Side-chain swaps in a nanobody modelled against a Streptomyces Ig-like domain

The surface covered by the binder, on an Ig-like domain-containing protein from Streptomyces, consisted of threonine-rich β-strands and their adjoining loops, with a few nonpolar side chains among them. The binder was a 115-residue nanobody. All structures and effects described here were computed, and none was measured.

Target sequence: MPDRSRHQNLQPSSAADTHQVVQAVSTTVVTGSPSPSVTGEPVTFTATVSAAPPASGTPTGTVTFDFGDGTTPVVLPLTGGTATTGHACTVAAGCPYTVTANYNGDVNYATSSASIIQTVTPGQV

Starting binder: QVQLVESGGGLVQAGGSLRLSCAASGFTVSTFTMAWYRQAPGKEREWVAAINGVRGTTKYADSVKGRFTISRDNAKNTVYLQMNSLKPEDTAVYYCYVHVVGDYWGQGTQVTVSA

Computed backbone of the complex, before any changes:
């Protein structure tokens, strides 16, 4: 219970404060490298979350990577608006796979998401 | 094989400092987001700090901001947590974490801060 008060920033103001606190729009982009990859090859996925104009800050909080292959989604903290993780397609029937990065929002920025299809080839020579 | 090994925990008086190390193998710390988490007895594991491997950008939980610093040494493939101005509330087992084709946690290192 650590931190919060729940309701955040009412000090020293009363509940009658009419200042609007509207979450700004965020944009999420996800990329993967190498693309394409070989079955079993680790791929690095980076999610980048930015403020959509006219907002100009850097979104904070977490992003959830869902690898679309039945594995458990991974929640990572953003630093400087980005998070980077690794994944490999190890089940032939689950390749190619769709990777979704879901930005979970913060006090200032609404959620957003993006997806890519990671193309995976058999062990080519 | 991905492996994380923490060290540097111990007993320290309030106001003191400790530096935790997380030695990594099986991946390079310069590639992936890495994080420190902690778990106090009877509580859920909570996030403390993170560093992006490529950009080196950092972020901290509000409870440690200004007191803790996450950093890395790419040549040693190691991530650090410098903990200053320690409080009894910082008492916990500290874990480093990465996701690379799976979730990897270190074994944990105990930090105990006496009043």
């Amino acid at each position: 219970m650590p931190d919060r008060s729940r309701h955040q920033n009412l000090q020293p103001s009363s509940a009658a404060d009419t200042h609007q606190v509207v979450q700004a729009v965020s944009t999420t982009v996800v990329t993967g490298s190498p693309s394409p990859s070989v079955t079993g090859e680790p791929v690095t996925f980076t999610a980048t979350v930015s403020a959509a104009p006219p907002a100009s800050g850097t979104p904070t909080g977490t992003v959830t990577f869902d690898f679309g292959d039945g594995t458990t989604p991974v929640v990572l903290p953003l630093t400087g608006g980005t998070a980077t993780t690794g994944h490999a397609c190890t089940v032939a029937a689950g390749c190619p796979y769709t990777v979704t990065a879901n930005y979970n929002g913060d006090v200032n920025y609404a959620t957003s998401s993006a997806s890519i299809i990671q193309t995976v080839t058999p062990g080519q020579v | 094989q991905v492996q994380l090994v923490e060290s540097g925990g111990g007993l320290v008086q309030a106001g003191g400092s400790l530096r935790l190390s997380c030695a990594a193998s099986g991946f390079t710390v310069s590639t992936f987001t890495m994080a420190w988490y902690r778990q106090a007895p009877g509580k859920e594991r909570e996030w403390v700090a993170a560093i992006n491997g490529v950009r080196g950008t950092t972020k901290y939980a509000d409870s440690v901001k200004g007191r803790f610093t996450i950093s890395r040494d790419n040549a040693k493939n190691t991530v650090y947590l410098q903990m200053n101005s320690l409080k009894p509330e910082d008492t916990a087992v500290y874990y480093c974490y990465v996701h690379v084709v799976g979730d990897y946690w270190g074994q944990g290192t105990q930090v105990t801060v006496s009043a």

Residues are numbered sequentially along each chain, without an antibody numbering scheme. In the starting model, the binder's CDR1 lay against the target strand around Thr84, CDR2 met the loop around Thr79, and CDR3 ran alongside Gly86. Every swap was made in the binder, and each design was compared with the baseline, the best design up to that point, beginning with the starting binder.

Variant Phe32Ser + Asp103Asn was predicted to behave as a severely compromised binder. Phe32 of CDR1 had rested on target Thr44, Thr84, Thr85 and Gly86, whereas Asp103 of CDR3 had no consistent partner. The variant could not be placed reliably on the target. Serine is too small to cover the patch beneath the ring, which may explain the loss, although the swaps were not separated.

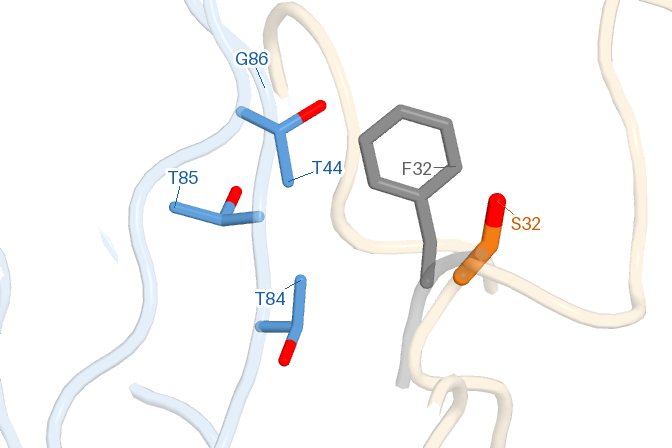
Phe32Ser laid onto the baseline pose near target Thr44 and Thr84 to Gly86, with the old side chain gray, the new one orange and target residues blue. Only one of the repeated predictions is pictured each time, with dashes for its possible hydrogen bonds; the description keeps to bonds found in a majority of the models.

Following Thr31Ser + Phe32Trp, the binder was expected to bind far less tightly. Thr31 had only grazed target Thr44 and Thr84, and the new model gave no dependable binding position. Tryptophan kept an aromatic side chain at position 32, but its larger ring system may have fitted the threonine surface poorly.

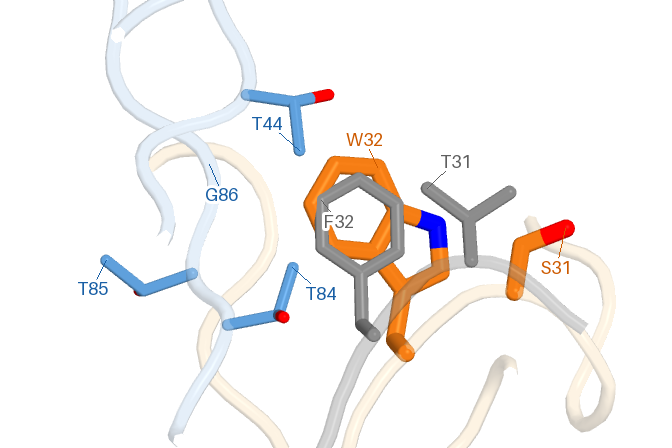
Phe32Trp and Thr31Ser beside target Thr44, Thr84, Thr85 and Gly86.

If Phe32Met + Thr33Asp were made, binding would probably be greatly impaired. Thr33 had hydrogen-bonded to the backbone of target Thr84 through both its main chain and its hydroxyl, and no credible complex emerged after the swaps. A charged aspartate cannot donate the hydroxyl's bond, and flexible methionine lacks a flat ring, so either could have been responsible.

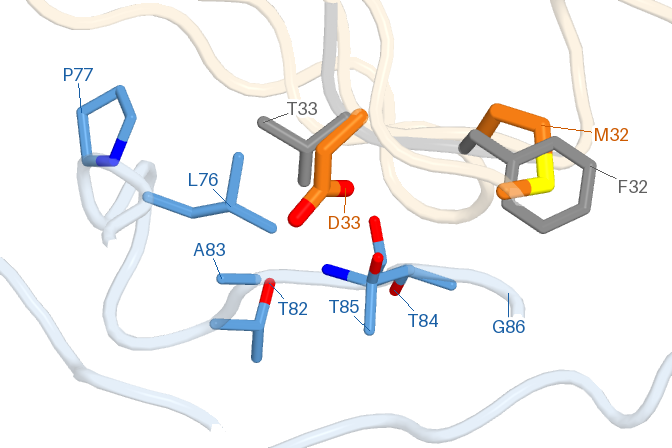
Phe32Met and Thr33Asp laid onto the baseline pose near target Pro77 and Thr84 to Gly86.

Thr31Ala + Tyr97Pro, examined next, sharply weakened predicted binding. Both original residues had been marginal contacts, with Tyr97 of CDR3 just reaching target Val74 and Leu76, so the contacts did not explain why the binding mode became uncertain. Proline removes a backbone hydrogen-bond donor and might have distorted the base of CDR3.

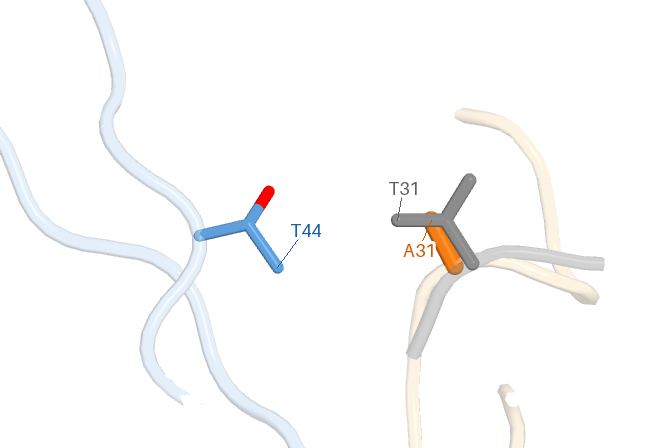
Thr31Ala laid onto the baseline pose near target Thr44.

Should Lys59His + Tyr97Leu be adopted, the target was expected to be held much more weakly. Lys59 of CDR2 had lain against target Thr60 and Thr79, and the variant had no well-defined position. Histidine is shorter and stiffer than lysine, while leucine removed the ring at position 97. Their effects could not be told apart.

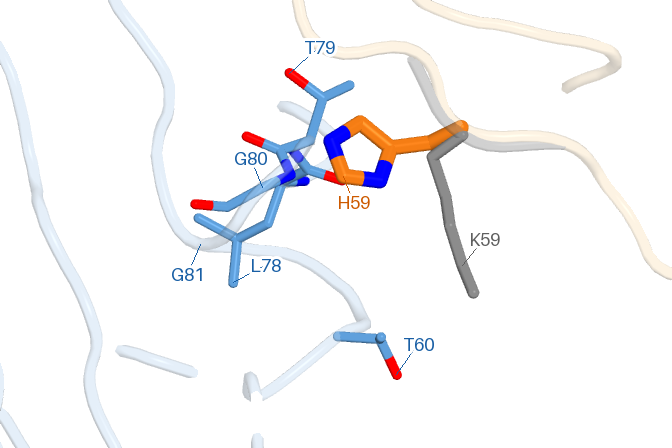
Lys59His laid onto the baseline pose near target Thr60 and Leu78 to Gly81.

For variant Ile51Val + Tyr97Leu, computed affinity fell far below the baseline. Again no reliable complex was obtained. Ile51 had merely brushed target Thr79, and valine is a conservative replacement. Suspicion therefore fell on Tyr97Leu, shared with the preceding design, and suggested that the ring mattered more than its light contact implied.

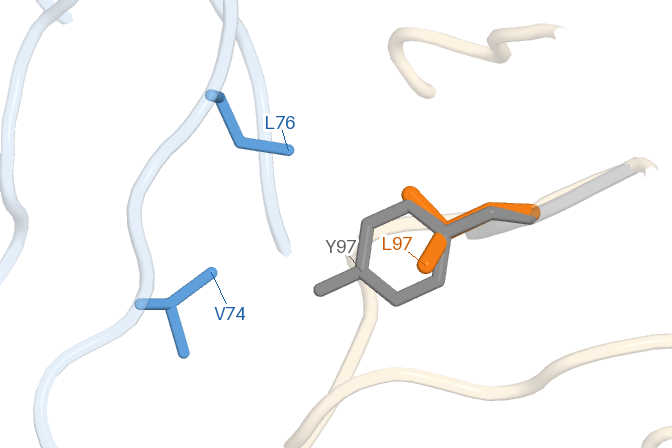
Tyr97Leu laid onto the baseline pose near target Val74 and Leu76.

Variant Thr31Lys + Val101Ala behaved in the model as an improved binder and became the baseline. Lys31 remained at the fringe of target Thr44 and Thr84. Ala101 kept the main-chain hydrogen bond with target Gly86 and the packing on His87 and Ala88, but no longer reached Pro42. Elsewhere, binder Phe32 lost its packing on target Thr44 and Thr84, and binder His99 lost its side-chain bond to the Gly86 backbone. These losses did not explain the gain, though they suggested that valine's bulk was dispensable at position 101.

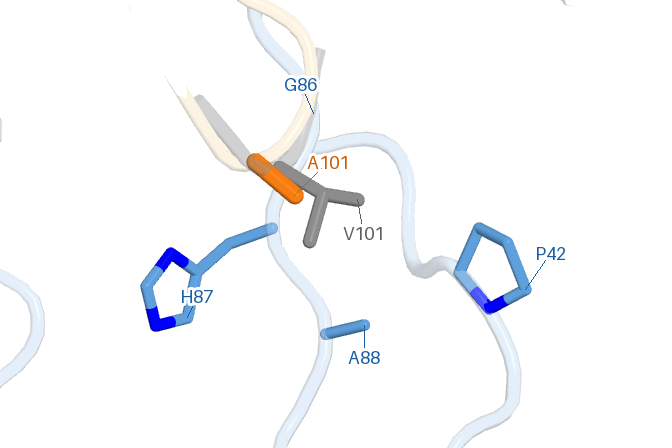
Val101Ala beside target Pro42, Gly86, His87 and Ala88.

Following Phe32Tyr + Lys59Ser, the binder was predicted to bind much more tightly, and both swaps were carried forward. Tyr32 packed on target Thr85 and Gly86 as phenylalanine had, adding a hydroxyl compatible with this polar surface. Ser59 gave up the contact with target Thr60, stayed against Thr79 and formed a hydrogen bond to the backbone of Leu78. A short hydroxyl-bearing side chain can make such a bond with little loss of flexibility, a plausible source of the gain, although neither swap was tested alone.

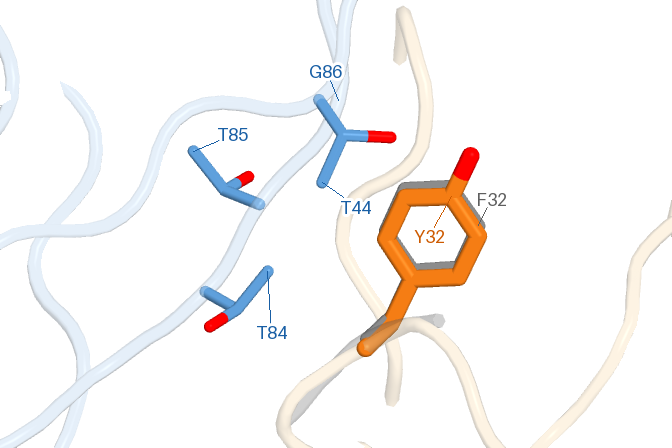
Phe32Tyr beside target Thr44, Thr84, Thr85 and Gly86.

If Lys31Val + Asn52Leu were made, binding would probably be severely compromised. Lys31 had been peripheral, but Asn52 of CDR2 had hydrogen-bonded to target Thr82 and Thr84 through its side chain and to Thr79 through its backbone. The variant found no convincing placement. Leucine is similar in size to asparagine but has no polar group to offer the threonine hydroxyls, making it the likelier cause.

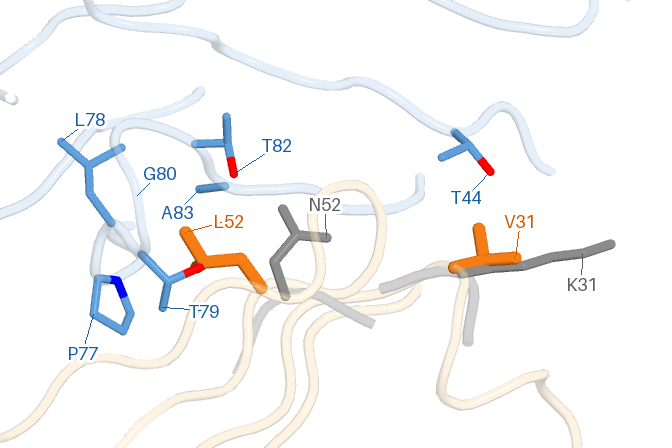
Asn52Leu and Lys31Val laid onto the baseline pose near target Thr44, Thr79 and Thr82.

Asn52Ser + Tyr97Thr, the next pair, greatly reduced predicted binding. The model left the binder's position unresolved. Serine is polar but may be too short to bridge target Thr82 and Thr84, and threonine removed the Tyr97 ring, which in this baseline packed on target Leu76.

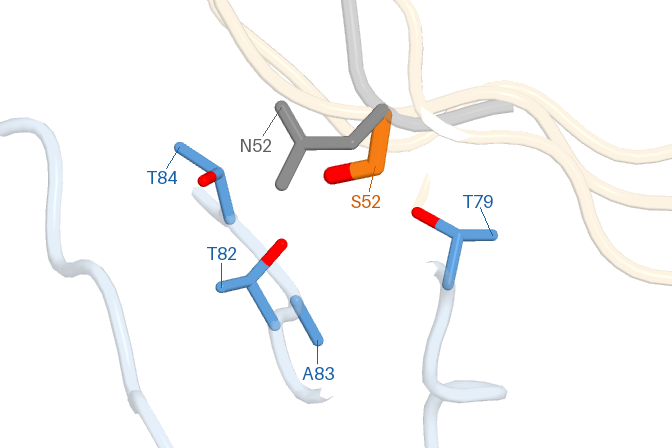
Asn52Ser laid onto the baseline pose near target Thr79, Thr82, Ala83 and Thr84.

Should Thr57Gly + Val100Gly be adopted, the target was expected to be held far more weakly. Thr57 of CDR2 had hydrogen-bonded to both the backbone and side chain of target Thr79 and packed on Thr79 and Gly80, while Val100 had only skimmed target Gly86. No dependable complex was found. Glycine removed the Thr57 hydroxyl, and the added flexibility may have loosened both binder loops.

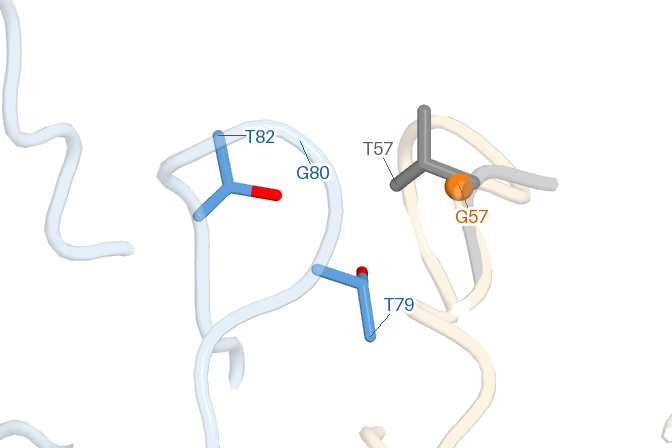
Thr57Gly laid onto the baseline pose near target Thr79, Gly80 and Thr82.

For variant Thr58Leu + Tyr97Phe, computed affinity roughly matched the baseline, which was retained. Leu58, like threonine, lay at the edge of target Thr79 and Gly80, and binder Arg55 lost its packing on target Thr82. Phe97 rested on target Leu76 just as tyrosine had. The ring thus appeared sufficient without its hydroxyl, as would suit a nonpolar partner.

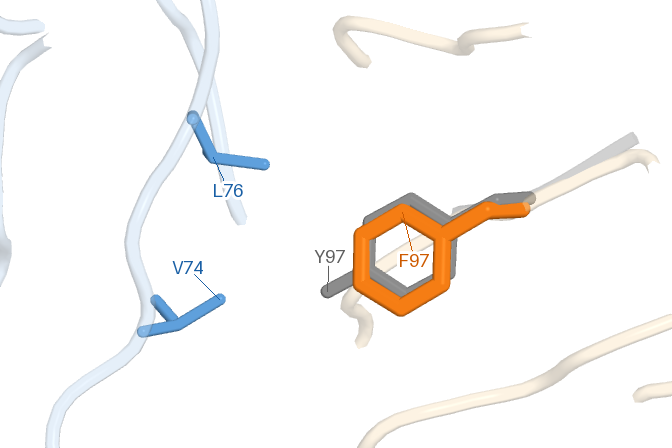
Tyr97Phe beside target Val74 and Leu76.

Variant Tyr32Thr + Arg55Leu was predicted to behave as a much poorer binder. Tyr32 had covered target Thr85 and Gly86, Arg55 had leaned on target Thr82, and the variant could not be positioned with confidence. The Arg55 contact had disappeared in the preceding design without evident cost, which pointed tentatively to the missing ring at position 32.

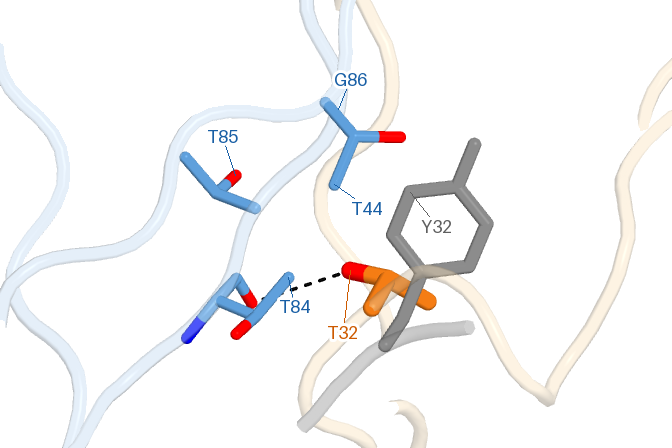
Tyr32Thr beside target Thr44, Thr84, Thr85 and Gly86.

Following Asn52His + Tyr97Met, the binder was expected to bind far less tightly. No clear binding mode remained. Histidine can form hydrogen bonds, but its bulkier ring may not reproduce the amide's geometry between target Thr82 and Thr84. Methionine offered target Leu76 a nonpolar but non-aromatic partner, so both swaps were suspect.

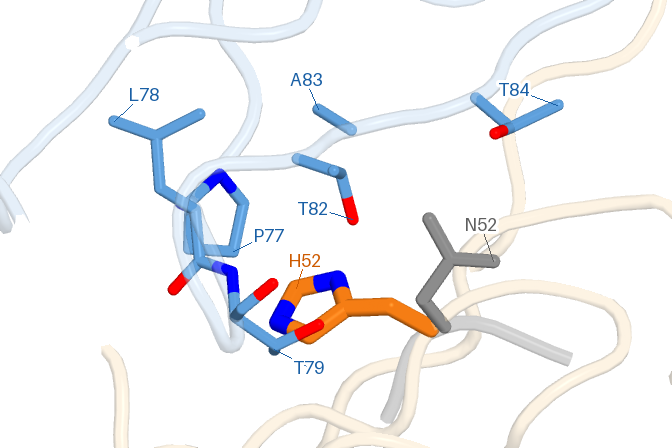
Asn52His laid onto the baseline pose near target Pro77, Thr79, Thr82 and Thr84.

If Val54Gln + Ala101Ser were made, binding would probably be improved, and this design became the baseline. Val54 had been in faint contact with target Thr84, whereas Gln54 had no steady partner. Ser101 kept the main-chain bond with target Gly86 and exchanged packing on His87 for a hydrogen bond to the backbone of Ala88. That bond may have secured CDR3, though its effect was not isolated. Binder Thr33 also gained packing on target Pro77, binder Asn52 traded its backbone bond to Thr79 for packing, and binder Arg55 left Thr82.

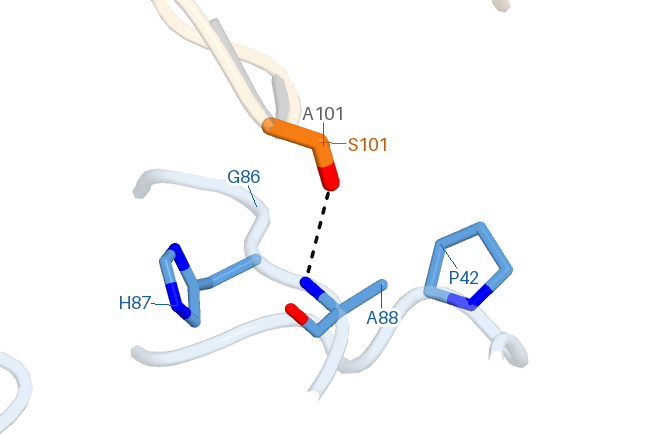
Ala101Ser beside target Pro42, Gly86, His87 and Ala88.

Tyr32Phe + Asn52Arg, modelled next, weakened predicted binding. The binder adopted a different pose. Tyr32 had by then covered target Thr44 and Thr84 to Gly86, but Phe32 made no lasting contact. Arg52 abandoned target Thr79, Thr82 and Thr84, instead packing on Pro34 and forming a salt bridge with Glu41. Since phenylalanine had supported the original pose earlier, the long, charged arginine was the likelier cause of the move.

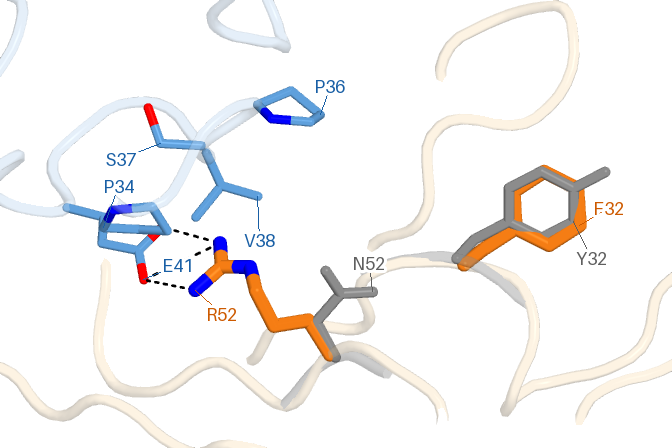
Asn52Arg and Tyr32Phe, with the old binder laid onto the new pose, near target Pro34, Pro36, Ser37, Val38 and Glu41.

Should Ser59Lys + His99Tyr be adopted, the target was expected to be held much more weakly. Ser59 had bonded to the backbone of target Leu78. His99 had packed on target Phe67 and Val74 and hydrogen-bonded to Thr85 and Gly86 through both its main chain and side chain. The variant had no trustworthy placement. Lysine had been compatible with this pose in the starting binder, so tyrosine, larger than histidine and lacking its ring nitrogens, probably contributed.

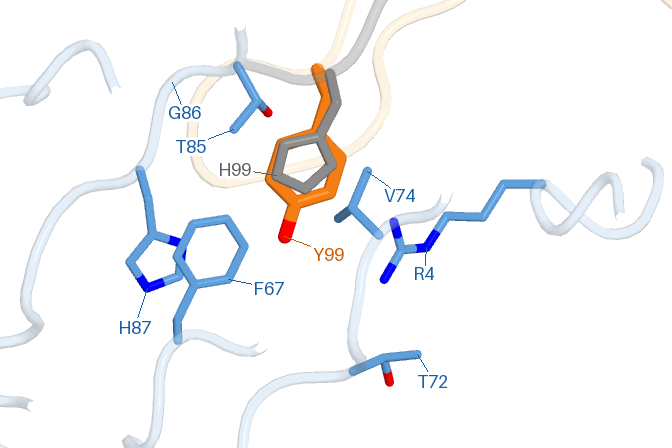
His99Tyr beside target Phe67, Val74, Thr85, Gly86 and His87.

The best design overall was the baseline reached with Val54Gln + Ala101Ser. Relative to the start it carried Thr31Lys + Phe32Tyr + Val54Gln + Lys59Ser + Val101Ser, and it was predicted to bind far better, with a confidently modelled interface.

Final binder: QVQLVESGGGLVQAGGSLRLSCAASGFTVSKYTMAWYRQAPGKEREWVAAINGQRGTTSYADSVKGRFTISRDNAKNTVYLQMNSLKPEDTAVYYCYVHVSGDYWGQGTQVTVSA

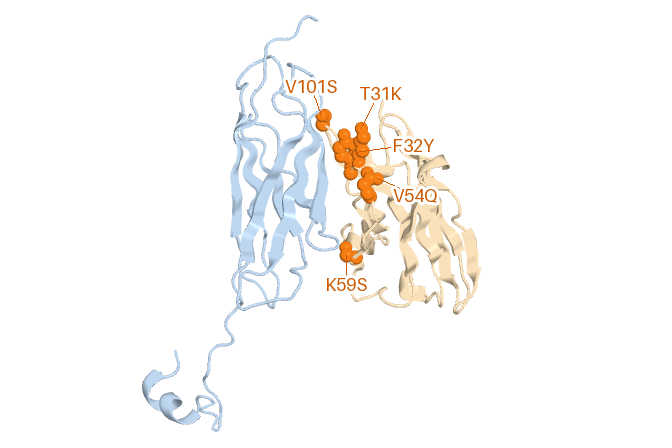
The whole final complex, with the target pale blue, the binder pale orange and side chains that differ from the start as orange spheres.

The predictions favored a binder that paired its backbone with the target strand, through Thr33 at target Thr84 and through His99 and Ser101 at target Gly86. Around this pairing they favored compact polar side chains on the binder: Thr33 for the Thr84 backbone, Asn52 for Thr82 and Thr84, Thr57 against Thr79, and serines at 59 and 101 for the backbones of Leu78 and Ala88. Rings supplied much of the packing, with binder Tyr32 over Thr44 and Thr84 to Gly86, tyrosine or phenylalanine at 97 against Leu76, and His99 against Phe67 and Val74. Binder Trp47 and Ala50 lay on target Pro77 but were never varied.

Binder positions 31, 54 and 58 were peripheral and accepted at least one quite different side chain. The predictions argued against non-aromatic residues at 32 or 97, tryptophan at 32, aspartate at 33, any of the tested replacements for Asn52, glycine at 57 and 100, and tyrosine at 99. Because all swaps came in pairs, these single-position preferences remained inferences.